The binder covers a patch of a VRR-NUC domain-containing protein from Bacillota where several strands, their adjoining loops and the end of a helix meet. This surface mixes hydrophobic side chains with exposed backbone and positively charged residues. The binder is a nanobody, numbered sequentially along its chain, and its three variable loops are CDR1, CDR2 and CDR3.

Target sequence: MLESSLEKRLVRDVEKAGGLCWKIGQNGKPDRMCLLPDGKAVFVEMKRPGEEPRPLQKKMHRRLRSLGFTVEVIDSQEGIEVFIREIRTASLSGLRD

Starting design: QVQLVESGGGLVQPGGSLRLSCAASGSTSGIIAMGWYRQAPGEQRESVASMPIGNKPRYADSVKGRFTISRDNAKNTVALQMNSLKPEDTAVYYCHALAIVDDDLVDYWGQGTQVTVSS

Here is the predicted structure of the unmutated complex.
Amino acid sequence: MLESSLEKRLVRDVEKAGGLCWKIGQNGKPDRMCLLPDGKAVFVEMKRPGEEPRPLQKKMHRRLRSLGFTVEVIDSQEGIEVFIREIRTASLSGLRD
Amino acid sequence: QVQLVESGGGLVQPGGSLRLSCAASGSTSGIIAMGWYRQAPGEQRESVASMPIGNKPRYADSVKGRFTISRDNAKNTVALQMNSLKPEDTAVYYCHALAIVDDDLVDYWGQGTQVTVSS
Repeated sequence: MLESSLEKRLVRDVEKAGGLCWKIGQNGKPDRMCLLPDGKAVFVEMKRPGEEPRPLQKKMHRRLRSLGFTVEVIDSQEGIEVFIREIRTASLSGLRD
Repeated sequence: QVQLVESGGGLVQPGGSLRLSCAASGSTSGIIAMGWYRQAPGEQRESVASMPIGNKPRYADSVKGRFTISRDNAKNTVALQMNSLKPEDTAVYYCHALAIVDDDLVDYWGQGTQVTVSS
């Protein structure tokens, strides 16, 4: 499956779950920043199946995590399904106010 | 463009407290984190505390339990309450903002405010 097809699915599924999934267009940065229904921000790096982040991407991931952000690397349809399940769980826990 | 203006630095005795404040102005809608870095003479700039949107604040181990980052009552303002100050906290403290601008991640820095903890 092409990386771009995984990314399109991610965006669609995040929006269906009540979130936003903003594009980051600069090289070396994660592909998306997702704003979840509970207000949490998660950076998402899309990769082809089995592909790992490049060294520059790993350095950026460490920096973003050091600022307190969550950074996910997703390389499969199953990875998207897991991520969306986590969004739905977080949304339920934040139902008040 | 985002402008960051720090205030609240100064000279304090060990064990004392200071409160730093940072006001962001300009095109602030894209800001996704605000926080504080510090730099002592001859050392690299280091993260002290960060407040990413939607997540808990994050602190450097050396300040955990002594420093608290918070949102001021004013819009687009972040504060750093520094308690139980030690001489090793002496540094220039910089306000930092991370923003998404035109699909790019952009860092903004204040001019810095001096904190001196003298024994």

All structures and binding outcomes here are computed, and none has been measured. Each candidate is made from the best design so far and compared with it.

## Glycine 54

The swap G54P alters a CDR2 glycine that only grazes target G39 and K40. Under G54P, predicted binding is far worse. No reliable pose emerges, perhaps because proline forbids a backbone shape that glycine allows. The swap is discarded.

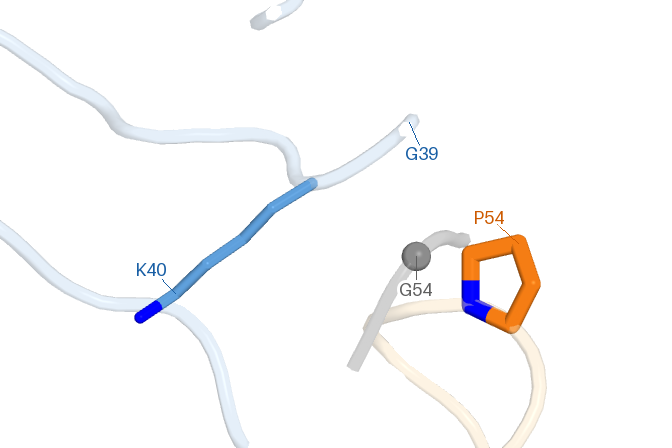
G54P on the earlier pose near target G39 and K40, with the old residue gray, the new one orange and the target's residues blue. Dashes in these pictures mark polar contacts in a single prediction; some don't hold up in repeat predictions, and the text doesn't count them.

## Positions 33 and 50

This candidate pairs A33W in CDR1 with S50I in CDR2. Binder A33 rests on target F69, while S50 lies against target L67 and hydrogen-bonds to its backbone. Once the pair is introduced, the binder is predicted to bind much more loosely. Its placement becomes uncertain: tryptophan may crowd F69, and isoleucine lacks the bonding hydroxyl. Neither swap is kept.

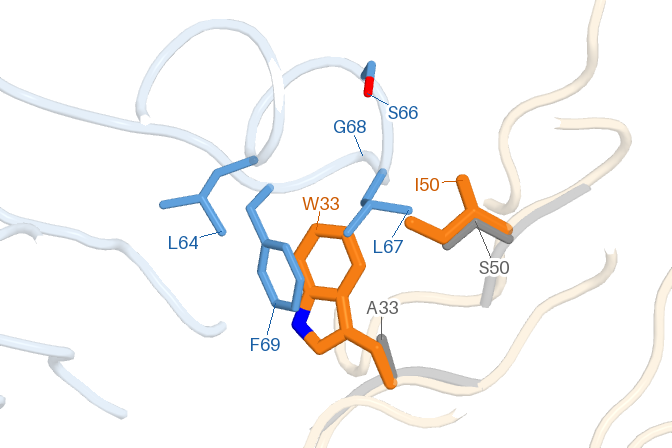
A33W and S50I on the earlier pose, with target L67 and F69.

## Positions 54 and 55

G54W and N55V alter the glycine and its neighbor, which touches target K40 and hydrogen-bonds to the backbone of target G68. The variant, modelled with the target, is seemingly a far weaker binder. It finds no dependable fit and is dropped. Either the bulky ring or the loss of a polar side chain could be responsible.

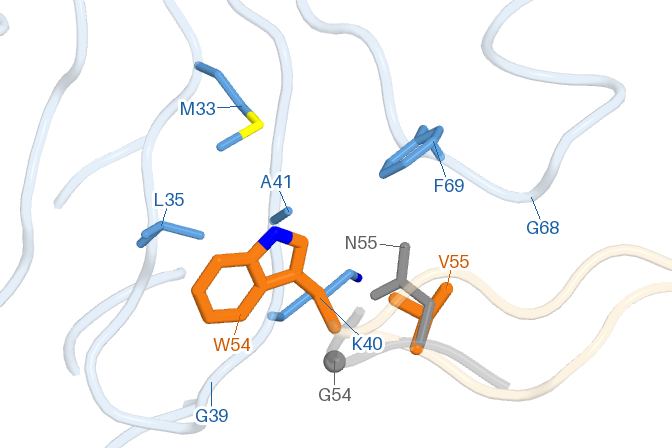
G54W and N55V on the earlier pose, with target G39, K40 and G68.

## Positions 50 and 98

S50D replaces the serine bonded to target L67, and L98E replaces a CDR3 leucine that brushes target L64, L67 and F69. Under these swaps, computed binding is far worse. The complex is unresolved, plausibly because two charges would be partly buried against a hydrophobic surface. Both are set aside.

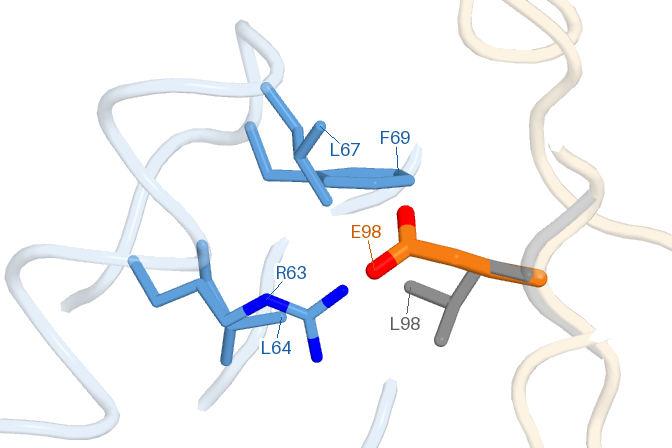
L98E on the earlier pose, with target L64, L67 and F69.

## Arginine at 55, glycine at 103

N55R changes the residue beside target K40, while D103G changes a CDR3 aspartate whose backbone hydrogen-bonds to that of target G25. With both in place, the binder is expected to hold the target much more loosely. No convincing pose forms, and the pair is abandoned. Arginine may repel the lysine, or glycine may leave CDR3 too flexible.

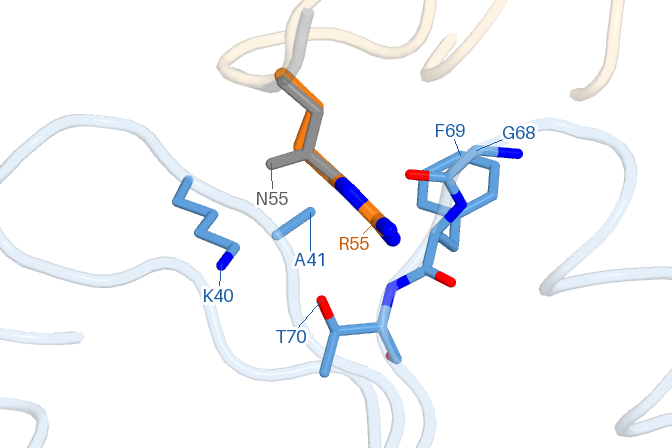
N55R on the earlier pose, with target K40 and G68.

## Aspartate at 55, glutamine at 103

N55D and D103Q revisit the same contacts with target K40, G68 and G25. The modelled variant appears to be a stronger binder and becomes the best design so far. D55 loses the bond to G68 but stays against K40, and Q103 keeps the backbone bond to G25. Binder L98 now settles on target F69, and binder L105 gains a backbone hydrogen bond to target Q26. A negative charge near K40 may help, although no salt bridge appears and the two swaps cannot be credited separately.

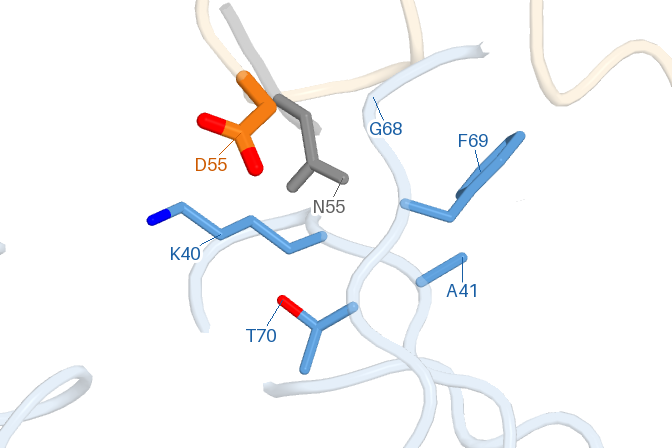
N55D with target K40 and G68.

## Positions 32 and 33

I32M and A33P alter CDR1, where both residues touch target F69 and the isoleucine also reaches target M33 and F43. Under this pair, predicted binding is far worse. The binder has no trustworthy placement, possibly because flexible methionine fits less snugly or proline distorts the backbone. Neither is retained.

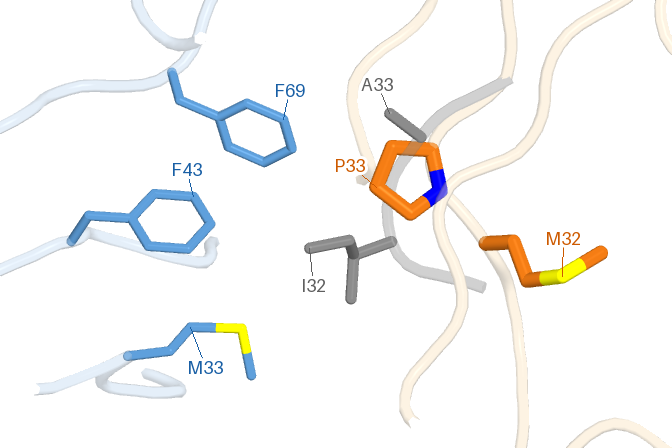
I32M and A33P on the earlier pose, with target M33, F43 and F69.

## Aspartate 107

D107H replaces the CDR3 aspartate that forms a salt bridge with target R63. Once histidine is introduced, the binder is predicted to bind far more loosely. No firm pose remains, probably because a mostly neutral ring cannot supply the charge pairing. D107 stays.

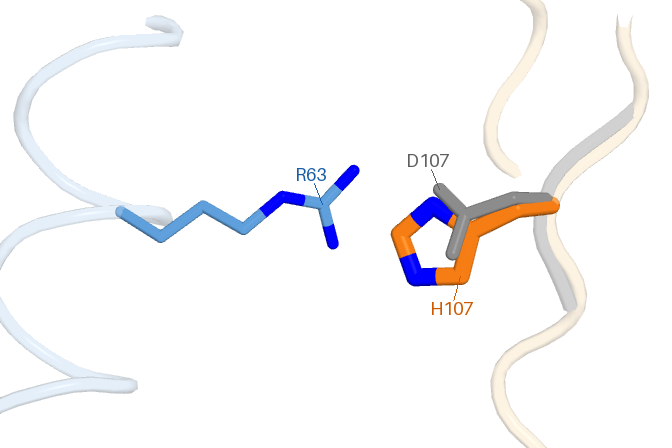
D107H on the earlier pose, with target R63.

## Isoleucine 53

I53N alters a CDR2 residue now in only light contact with target G39, K40 and A41. The modelled variant is seemingly a much weaker binder. Its position is uncertain, and so slight a contact hardly explains the loss, though isoleucine may shelter the interface edge or shape the loop. I53 stays.

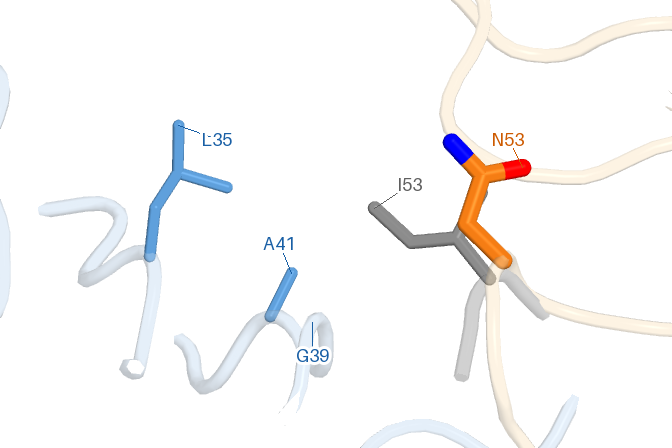
I53N with target L35, G39 and A41.

## Proline 52

P52L replaces the CDR2 proline lying against target G68 and F69. Under P52L, computed binding is far worse. The fit becomes unreliable, suggesting that the compact, rigid ring matters more than hydrophobicity alone. Proline is retained.

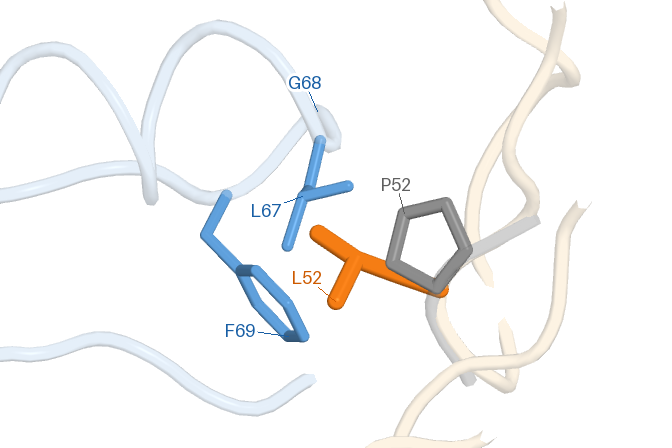
P52L on the earlier pose, with target G68 and F69.

## Positions 53 and 55

I53S and D55G shorten the isoleucine near target A41 and the aspartate against target K40. With these swaps, the binder is expected to bind much more loosely. It has no well-defined pose, perhaps because CDR2 loses hydrophobic surface and a negative charge together. Both are discarded.

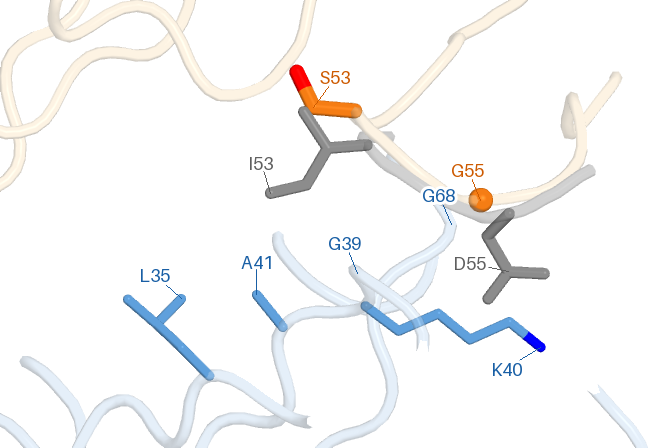
I53S and D55G with target L35, K40 and A41.

## Positions 54 and 100

G54T alters the glycine skirting target G39 and K40, and I100T alters a CDR3 isoleucine resting on target W22 and M33. The modelled variant looks like a far weaker binder. It yields no credible complex and is dropped. Threonine may strain CDR2, or be too small and polar to cover the tryptophan and methionine.

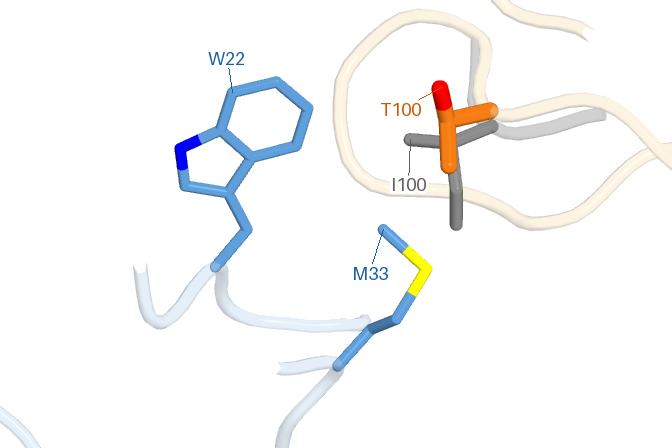
I100T on the earlier pose, with target W22 and M33.

## Positions 54 and 107

G54S changes the same glycine, while D107Y replaces the salt-bridge partner of target R63. Under the pair, predicted binding is far worse. Placement is again uncertain, and neither is kept. Losing the charge at 107 could suffice, as D107H suggests, so serine's own effect is unknown.

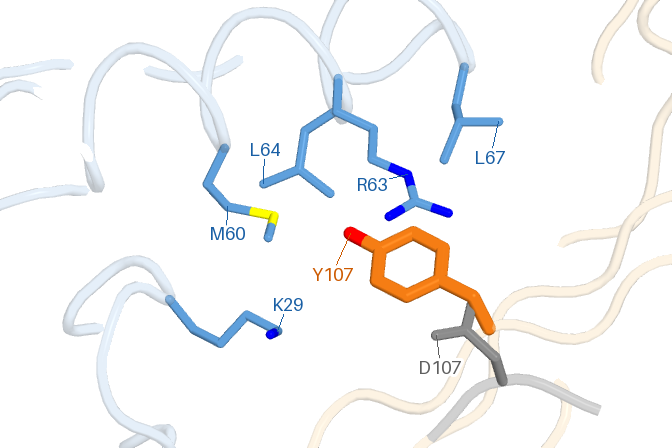
D107Y with target K29, R63 and L67.

## Arginine 58

R58A trims a CDR2 arginine lying against target S66 and G68. Once alanine is introduced, the binder is predicted to bind more tightly, making this the best design so far. A58 merely brushes target S66, L67 and G68, so added contact does not explain the gain. Removing a long, positive side chain near a basic surface may reduce repulsion or crowding.

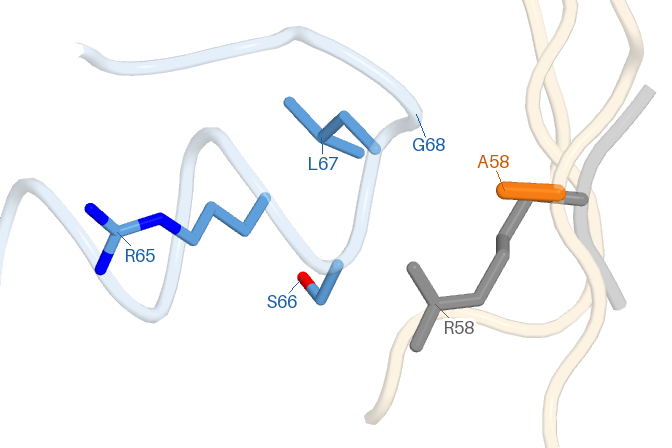
R58A with target R65, S66, L67 and G68.

## Glutamine 103

Q103E adds a charge to the residue whose backbone bonds to target G25. The modelled variant is seemingly about as strong a binder. E103 preserves that bond and touches target K23 without forming a salt bridge, which suggests that the backbone matters more here than charge. Q103 is kept.

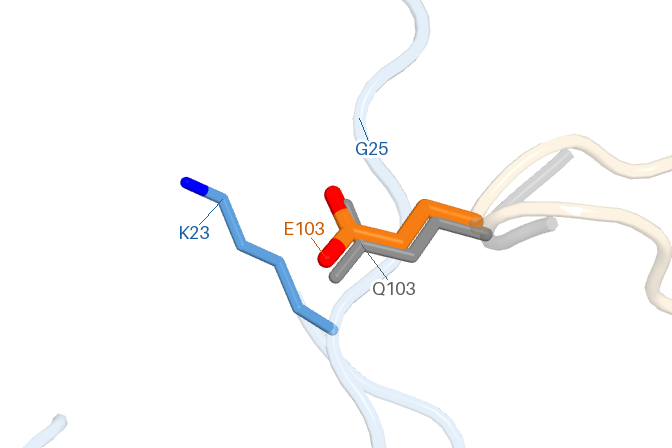
Q103E with target K23 and G25.

## Positions 99 and 104

A99S and D104E both lie in CDR3, where A99 makes no lasting target contact and D104 touches target Q26. Under these swaps, predicted binding is better, and both enter the best design so far. S99 remains out of contact and E104 stays on Q26. Binder I53 and I100 pack more consistently on target A41 and W22 respectively, while binder I32 loses target F43. The binder may sit a little differently, but neither swap is isolated.

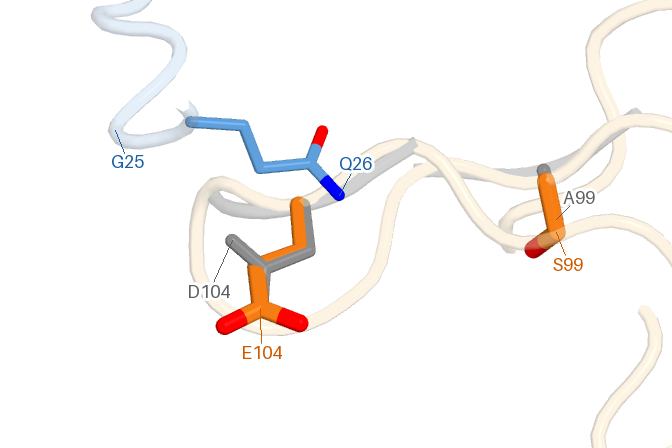
A99S and D104E with target G25 and Q26.

## Positions 55 and 104

D55N and E104D restore the starting residues at the contacts with target K40 and Q26. With both restored, the binder is predicted to bind more loosely. D104 still touches Q26, but N55 has no persistent contact. This fits a benefit from negative charge near K40, although the shorter side chain at 104 may also contribute. Neither swap is kept.

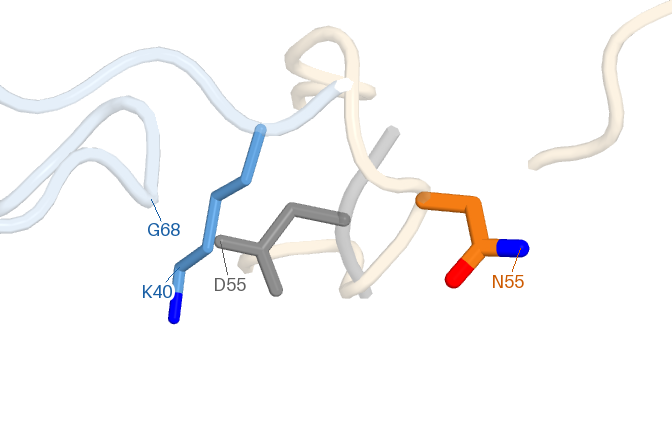
D55N with target K40 and G68.

## What the target favors

The best design overall carries N55D, R58A, A99S, D103Q and D104E. It is predicted to bind far better than the starting design, with a confidently modelled interface.

Final design: QVQLVESGGGLVQPGGSLRLSCAASGSTSGIIAMGWYRQAPGEQRESVASMPIGDKPAYADSVKGRFTISRDNAKNTVALQMNSLKPEDTAVYYCHALSIVDQELVDYWGQGTQVTVSS

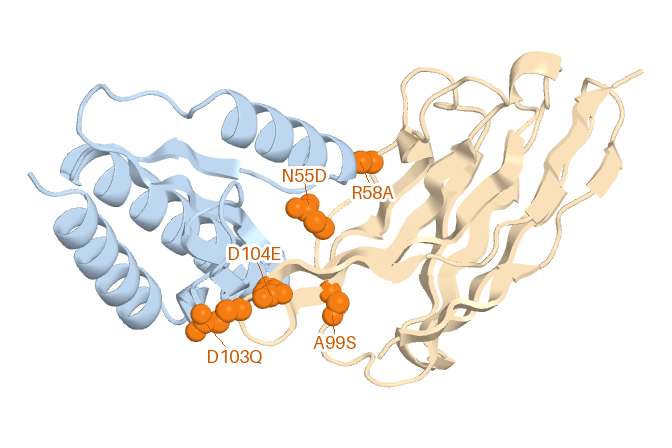
The final complex, with the target pale blue, the binder pale orange and side chains that differ from the start as orange spheres.

The predictions favor a close-fitting hydrophobic center. Binder I32, A33, P52 and L98 surround target F69, binder I100 covers target W22 and M33, and binder L105 lies on target I24, K29 and F43. Binder I53 supplies a nonpolar contact with target A41.

Around this center, they favor acidic residues facing basic ones: binder D107 pairs with target R63, which also hydrogen-bonds to binder Y37 and H96, and binder D55 lies against target K40. The hydroxyl of binder S50 bonds to the backbone of target L67, while binder positions 103 and 105 make backbone hydrogen bonds to target G25 and Q26. Glutamine and glutamate serve about equally at 103, alanine is preferred to arginine at 58, and the best design pairs S99 with E104.

The clearest changes to avoid are removing the charge at binder position 107, placing asparagine at 53, leucine at 52 or proline at 54. Every candidate that replaces G54, or adds bulk or charge at 33, 50 or 98, is also predicted to bind far worse, though most combine swaps and cannot convict a single position.